Q: What is the target, and where is its site?

A: It is a bacterial protein containing an acyl-CoA dehydrogenase/oxidase C-terminal domain. The site is a mostly helical surface, and the binder is a 72-residue minibinder with three helices.

Q: These are the starting sequences.

Target: MLLHGAVGVAAEMLGASRRCLDMAVEYAKVREQFGQPIGSFQAIRHKCAEMLLEVENSHAATYYAAWALDSGAEDGELAASVAKSYVNDASRKVCGEAIQVHGGIGFTWEFDLHLYFKRAKALEPLYGDAEHHRELIVRRVAR

Binder: DDDLAEEIVDMLDPEDAESYKKKAGKSVKKMKKYVKKMADDDDDDDDSDMLKHLKKRIAKLEKIVKRLLKKL

Backbone model:
Amino acid sequence: MLLHGAVGVAAEMLGASRRCLDMAVEYAKVREQFGQPIGSFQAIRHKCAEMLLEVENSHAATYYAAWALDSGAEDGELAASVAKSYVNDASRKVCGEAIQVHGGIGFTWEFDLHLYFKRAKALEPLYGDAEHHRELIVRRVAR
Amino acid sequence: DDDLAEEIVDMLDPEDAESYKKKAGKSVKKMKKYVKKMADDDDDDDDSDMLKHLKKRIAKLEKIVKRLLKKL
């Protein structure tokens, strides 16, 4: 099994997540409801704050895994599986929440958002899905 | 450049801010462990680009946690 491929796919999914977060935040600043930008409402702020944290966690796990595999670190294979399993779940959550921030227009052709969501979802099974990598993590920790 | 994430977090109500602070604190702790492992792997005389990028991400999250502490 090619763990470098899993980290590469995780990096692509991270990129999609980052784009979805950026689009959601930009939309929240310009879209108005009730005379104010929707980003001023607590529900929207909470969603964007949680998306940010997921993106930052995904960034750290993916970058560490890439470094660990390149450097031959002892935990490189474990780190790759941690990154792929985490980013699979995080990208689905972030891109899905970004669509919810956009409401119904998040599915329109005028926004690339649904393309990023579809790309992230298509990448989930490549080089092992999250469950596959969680299995690998368990085996490494259990010995 | 103003960090949009800082602006969003500053406006969370107290319950959400407290919960977010705890989650962000855990994330910072985990990210620092990654950085320590990368730095302890003896590179010759400079930080890698990946290490520099992670340090910047940590600094941003620490700034957010600090702002939430002042708010609460």
């Amino acid at each position: 099994m090619l763990l470098h491929g899993a980290v590469g796919v995780a990096a692509e999914m991270l990129g999609a997540s980052r784009r979805c977060l950026d689009m959601a935040v930009e939309y929240a600043k310009v879209r108005e409801q009730f005379g104010q930008p929707i980003g001023s409402f607590q529900a929207i702020r909470h969603k964007c704050a949680e998306m940010l944290l997921e993106v930052e966690n995904s960034h750290a796990a993916t970058y560490y895994a890439a470094w660990a595999l390149d450097s031959g670190a002892e935990d490189g294979e474990l780190a790759a599986s941690v990154a792929k399993s985490y980013v699979n779940d995080a990208s689905r959550k972030v891109c899905g929440e970004a669509i919810q921030v956009h409401g119904g227009i998040g599915f329109t052709w005028e926004f690339d958002l649904h393309l990023y969501f579809k790309r992230a979802k298509a990448l989930e099974p490549l080089y092992g899905d999250a469950e596959h990598h969680r299995e690998l993590i368990v085996r490494r920790v259990a010995r | 450049d103003d960090d949009l994430a800082e602006e969003i977090v500053d406006m969370l109500d107290p319950e959400d801010a407290e919960s977010y602070k705890k989650k962000a604190g855990k994330s910072v702790k985990k990210m620092k462990k990654y950085v320590k492992k990368m730095a302890d792997d003896d590179d010759d005389d400079d930080d890698s680009d990946m290490l520099k990028h992670l340090k910047k991400r940590i600094a941003k999250l620490e700034k957010i946690v600090k702002r939430l502490l002042k708010k609460l």

How is an edit judged?

A: Structures and outcomes alike are inferred from predictions, not measured. Each mutant is compared with the parent sequence, the best design so far. Edits are always to the binder.

Q: I64, in helix 3, only grazes the target's L52. Is I64K expected to enhance or reduce affinity?

A: It is expected to reduce it sharply, and no reliable pose emerges. So light a contact doesn't explain that; the isoleucine may support the binder's own fold.

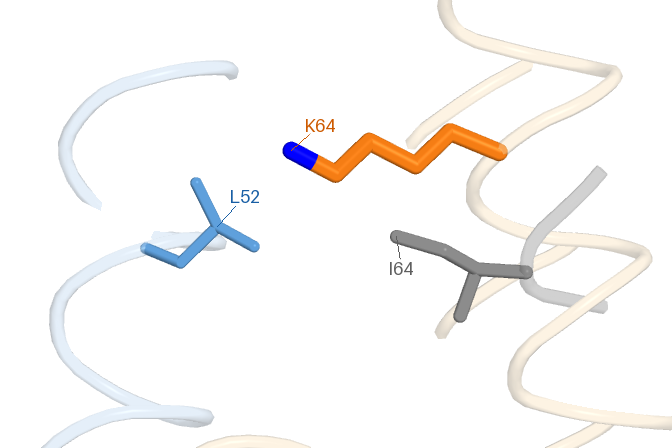
I64K laid onto the parent's pose near target L52, with the old side chain gray, the new one orange and target residues blue. Throughout, dashed lines are the polar contacts of just the one model drawn; the text goes by what most predictions agree on, which may be fewer bonds.

Q: K37, in helix 2, rests on the target's Y64 and forms a salt bridge with its D75. Does K37Y reduce predicted affinity?

A: Yes, it seems to fall steeply. The binder can't be placed with confidence. Tyrosine has no positive charge to offer D75, which may be the cause.

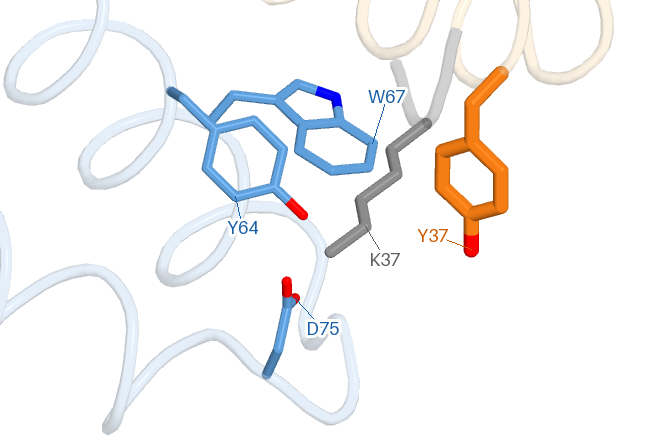
K37Y with target Y64, W67 and D75.

Q: K23, also in helix 2, forms a salt bridge with the target's E50. Is K23I a predicted improvement or a regression?

A: A large regression, with no dependable pose. Isoleucine probably leaves that glutamate without a partner.

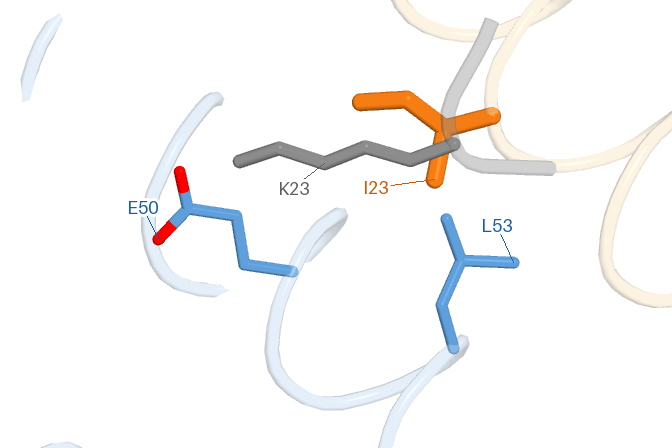
K23I with target E50 and L53.

Q: K37T/L54H changes the lysine that pairs with target D75, and a helix 3 leucine lying against target A60 and Y63. What is the expected effect?

A: Much weaker predicted binding, and the pose is uncertain. Threonine can't form the salt bridge, and histidine is polar for that greasy patch, so either could be responsible.

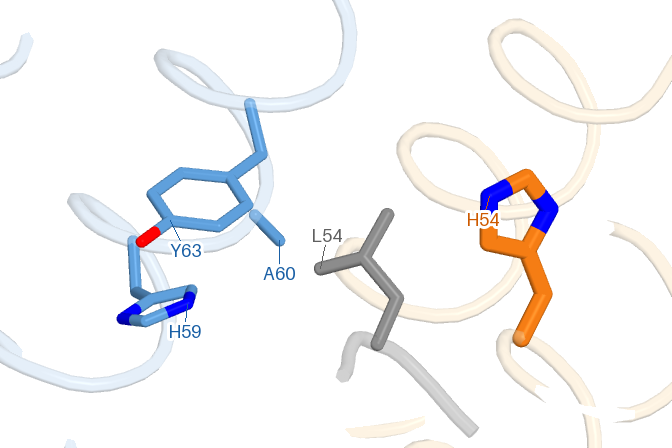
L54H laid onto the parent's pose, with target H59, A60 and Y63.

Q: D41, in helix 2, sits against the target's W67. Is predicted binding lower or higher after D41V?

A: Higher, so this becomes the parent sequence. Valine keeps that contact, and a nonpolar side chain probably suits the indole ring better than a carboxylate does. Elsewhere, binder E7 gains a salt bridge with target K29.

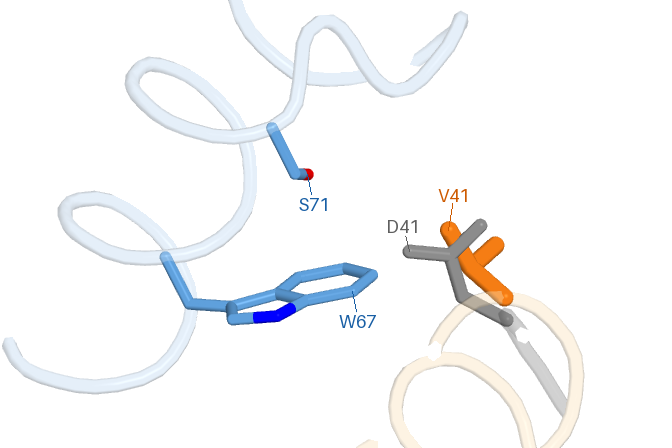
D41V with target W67 and S71.

Q: K23F/A24V replaces the partner of target E50 and a neighboring alanine that brushes target L53. Should it bind worse than the parent?

A: Yes, it is predicted to bind far worse. Both new residues only skim L53, the salt bridge is gone, and helix 1 contacts shift. As with K23I, the lost charge is a likely cause, though A24V may contribute.

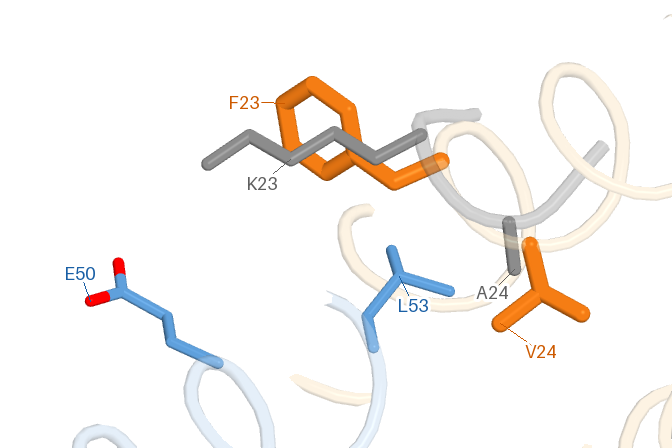
K23F/A24V with target E50 and L53.

Q: D1 has no steady target contact, while D16, in helix 2, lies against the target's H46. Is D1S/D16E expected to enhance or reduce affinity?

A: It is expected to enhance it, and both edits are carried forward. S1 grazes target D22 and V25, and the longer E16 reaches a salt bridge with target R45. Removing a negative charge near D22 could help, as could the new bridge; this mutant can't separate them.

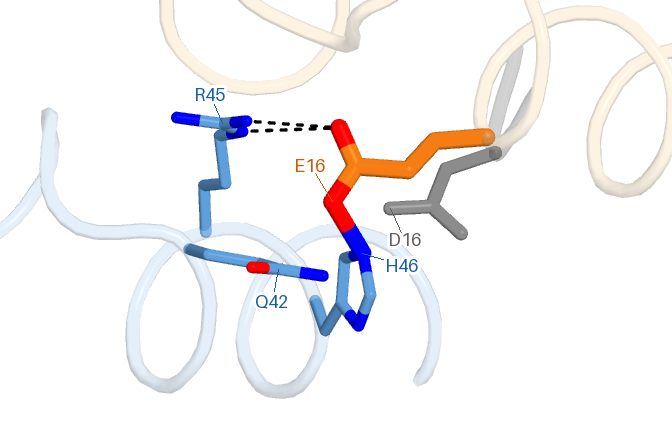
D16E with target Q42, R45 and H46.

Q: E16 now pairs with the target's R45. Does reverting it with E16D reduce predicted affinity?

A: No, it seems steady, and the parent keeps E16. The aspartate returns to target H46, while binder M11 regains a backbone hydrogen bond with R45. The bridge looks dispensable, which suggests that D1S mattered more in the earlier gain.

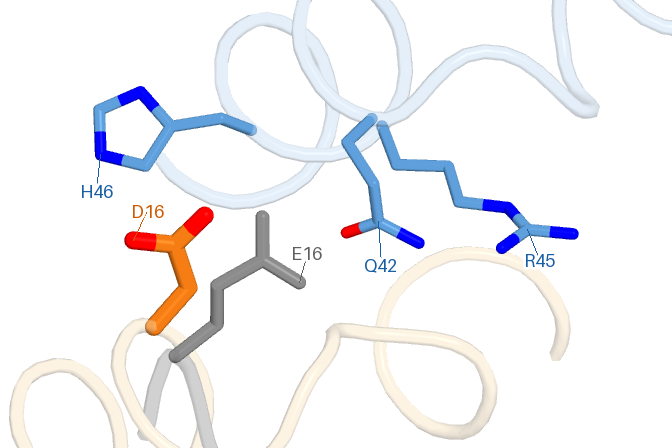
E16D with target Q42, R45 and H46.

Q: L4, in helix 1, touches the target's V25, E26 and K29. H53, in helix 3, hydrogen-bonds to target H59 and leans on it and Y63. Is L4A/H53S a predicted improvement or a regression?

A: An improvement, and it becomes the parent. A4 touches just V25, while S53 keeps the hydrogen bond and the Y63 contact. Binder K60 gains a contact with target L52 and a salt bridge with E56. Smaller side chains may let the helices settle better, but neither edit is tested alone.

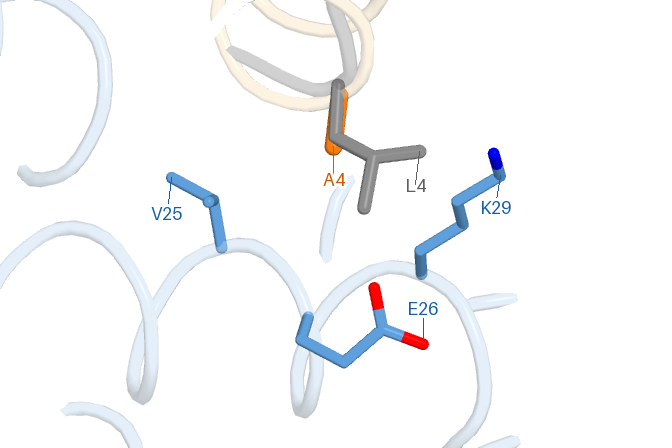
L4A with target V25, E26 and K29.

Q: E7, in helix 1, pairs with the target's K29, and M50, in helix 3, nestles against its Y63, A66 and W67. What is the expected effect of E7D/M50E?

A: Essentially none, so the parent stays. D7 keeps the salt bridge. E50 loses A66 and sits near the like charge of target D70, but still touches Y63 and W67, perhaps through its nonpolar stem.

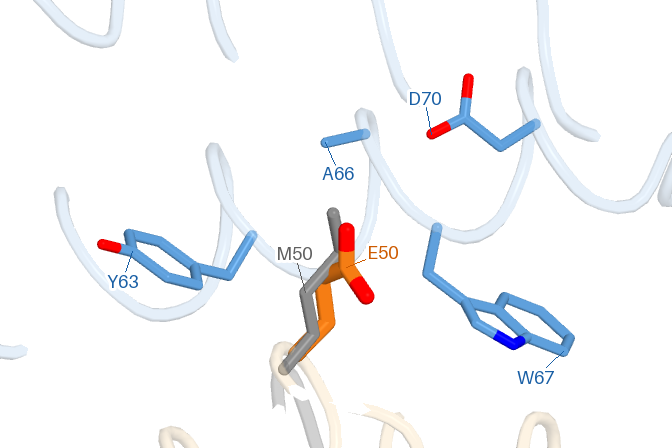
M50E, from E7D/M50E, with target Y63, A66, W67 and D70.

Q: With M50E alone, at that same aromatic patch, is predicted binding lower or higher?

A: Essentially the same, and the edit isn't kept. The glutamate sits as before, and binder K60 loses its bridge to target E56. Neither that bridge nor the methionine appears essential.

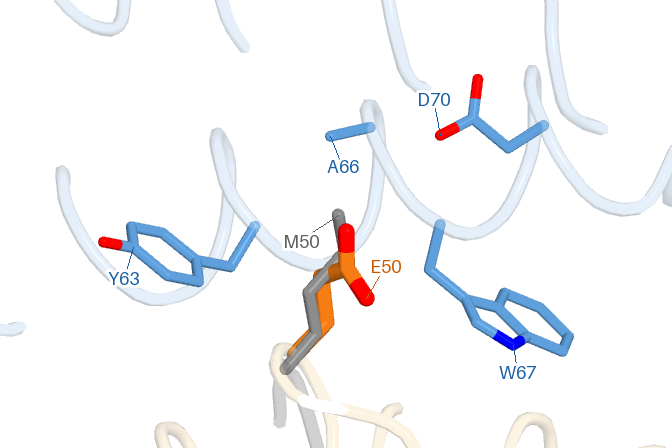
M50E with target Y63, A66, W67 and D70.

Q: I8, in helix 1, contacts the target's V25, R45 and C48, and M38, in helix 2, its Y64 and W67. Should I8P/M38E bind worse than the parent?

A: Yes, far worse by prediction, with no trustworthy pose. Proline tends to break helices, and glutamate brings charge to an aromatic surface. Either or both could be at fault.

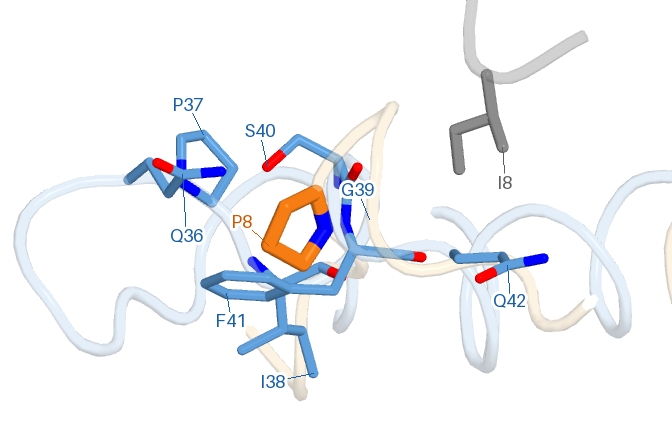
I8P laid onto the parent's pose, with target residues Q36 through Q42.

Q: M31, in helix 2, rests on the target's A60, and M50 on its Y63, A66 and W67. Is M31F/M50E expected to enhance or reduce affinity?

A: Neither, so the parent stands. F31 spreads across target E56, N57 and A60, and binder E50 again sits near target D70. Since M50E alone is neutral, the ring seems to fit without adding anything.

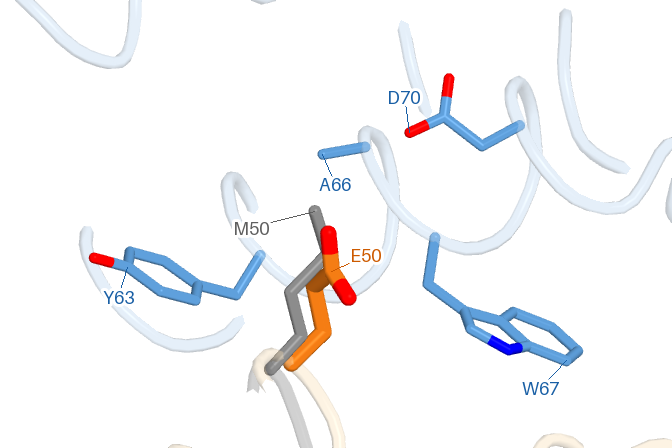
M50E, from M31F/M50E, with target Y63, A66, W67 and D70.

Q: Does E7D alone, shortening the partner of the target's K29, reduce predicted affinity?

A: No, it seems steady, and E7 stays. Aspartate still forms the salt bridge, so either acid apparently reaches this flexible lysine.

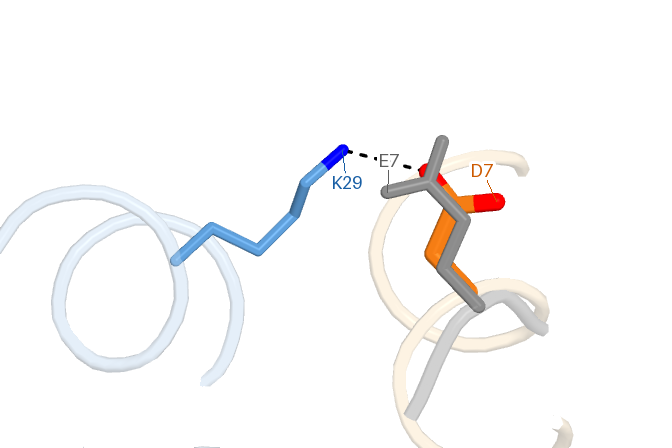
E7D with target K29.

Q: M31 touches target A60. R57, in helix 3, pairs with target E56 and lies against H59, close to the like-charged R18. Is M31L/R57N a predicted improvement or a regression?

A: A large regression, without a credible pose. Position 31 tolerates phenylalanine, so the lost arginine bridge is a natural suspect, but branched leucine could also fit poorly.

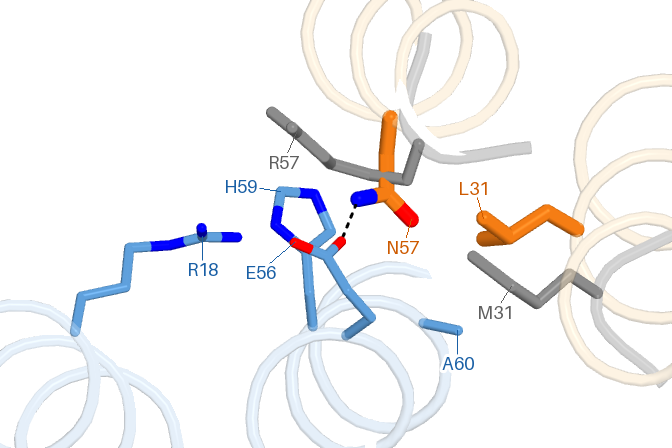
R57N and M31L with target R18, E56, H59 and A60.

Q: A5, in helix 1, touches the target's V25 and L52, and Y34, in helix 2, covers its A60, A61 and Y64. What is the expected effect of A5E/Y34F?

A: No real change, and neither edit is kept. E5 retains its contacts despite nearing the negative target D22, and F34 stays on A60 and Y64. The ring probably matters more than the hydroxyl.

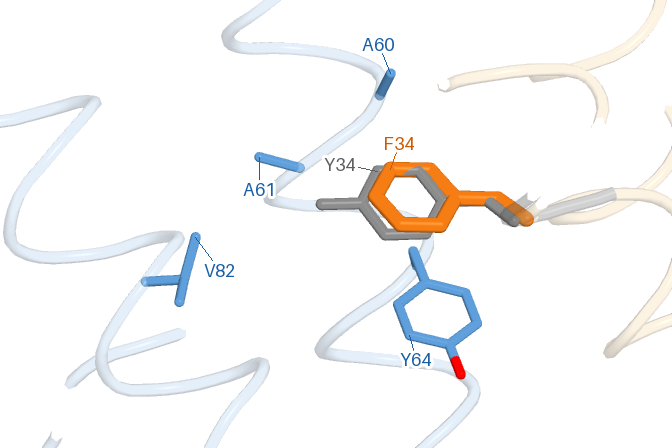
Y34F with target A60, A61, Y64 and V82.

Q: S1 grazes the target's D22 and V25, while K37 lies on its Y64 and pairs with D75. Is predicted binding lower or higher after S1Y/K37I?

A: Much lower. Y1 only brushes D22, and I37 contacts Y64 and W67 but cannot pair with D75. Every mutant lacking K37 fares badly, which points to the lost charge, although S1Y isn't tested separately.

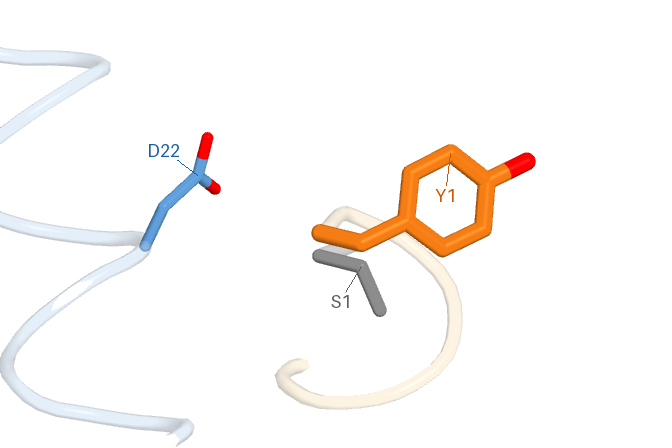
S1Y with target D22.

Q: Which design is best overall?

A: The one carrying D1S/L4A/D16E/D41V/H53S. It has a confidently modelled interface and is predicted to bind far better than the start.

Its sequence is: SDDAAEEIVDMLDPEEAESYKKKAGKSVKKMKKYVKKMADVDDDDDDSDMLKSLKKRIAKLEKIVKRLLKKL

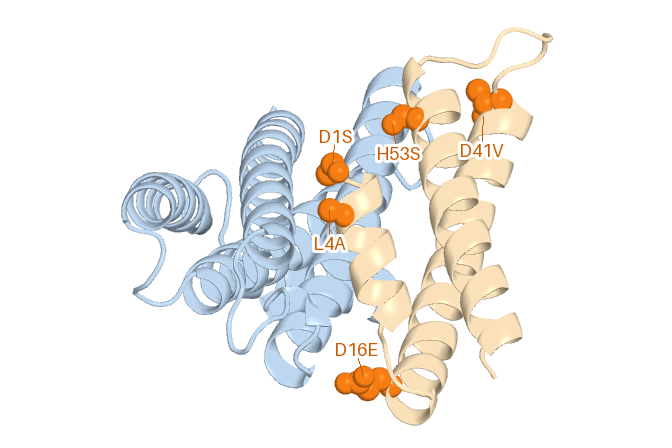
The final complex, with the target pale blue, the binder pale orange and side chains that differ from the start as orange spheres.

Q: What does this target want from a binder?

A: The predictions favor lysines at binder positions 23 and 37, facing target E50 and D75, and less certainly arginine at 57, facing E56. They favor valine over aspartate at 41, against target W67, and keeping isoleucine at 64. Nonpolar I8, M38 and L54 also seem worth keeping, though each is changed only alongside another edit. Small residues at 1, 4 and 53 accompany predicted gains.

There appears to be latitude elsewhere: either acid at 7 and 16, either tested ring at 34, methionine or phenylalanine at 31, and even glutamate at 5 or 50. The predictions chiefly disfavor trading the paired lysines for uncharged side chains, putting lysine at 64 and, more tentatively, placing proline in helix 1 or polar groups at 38 and 54.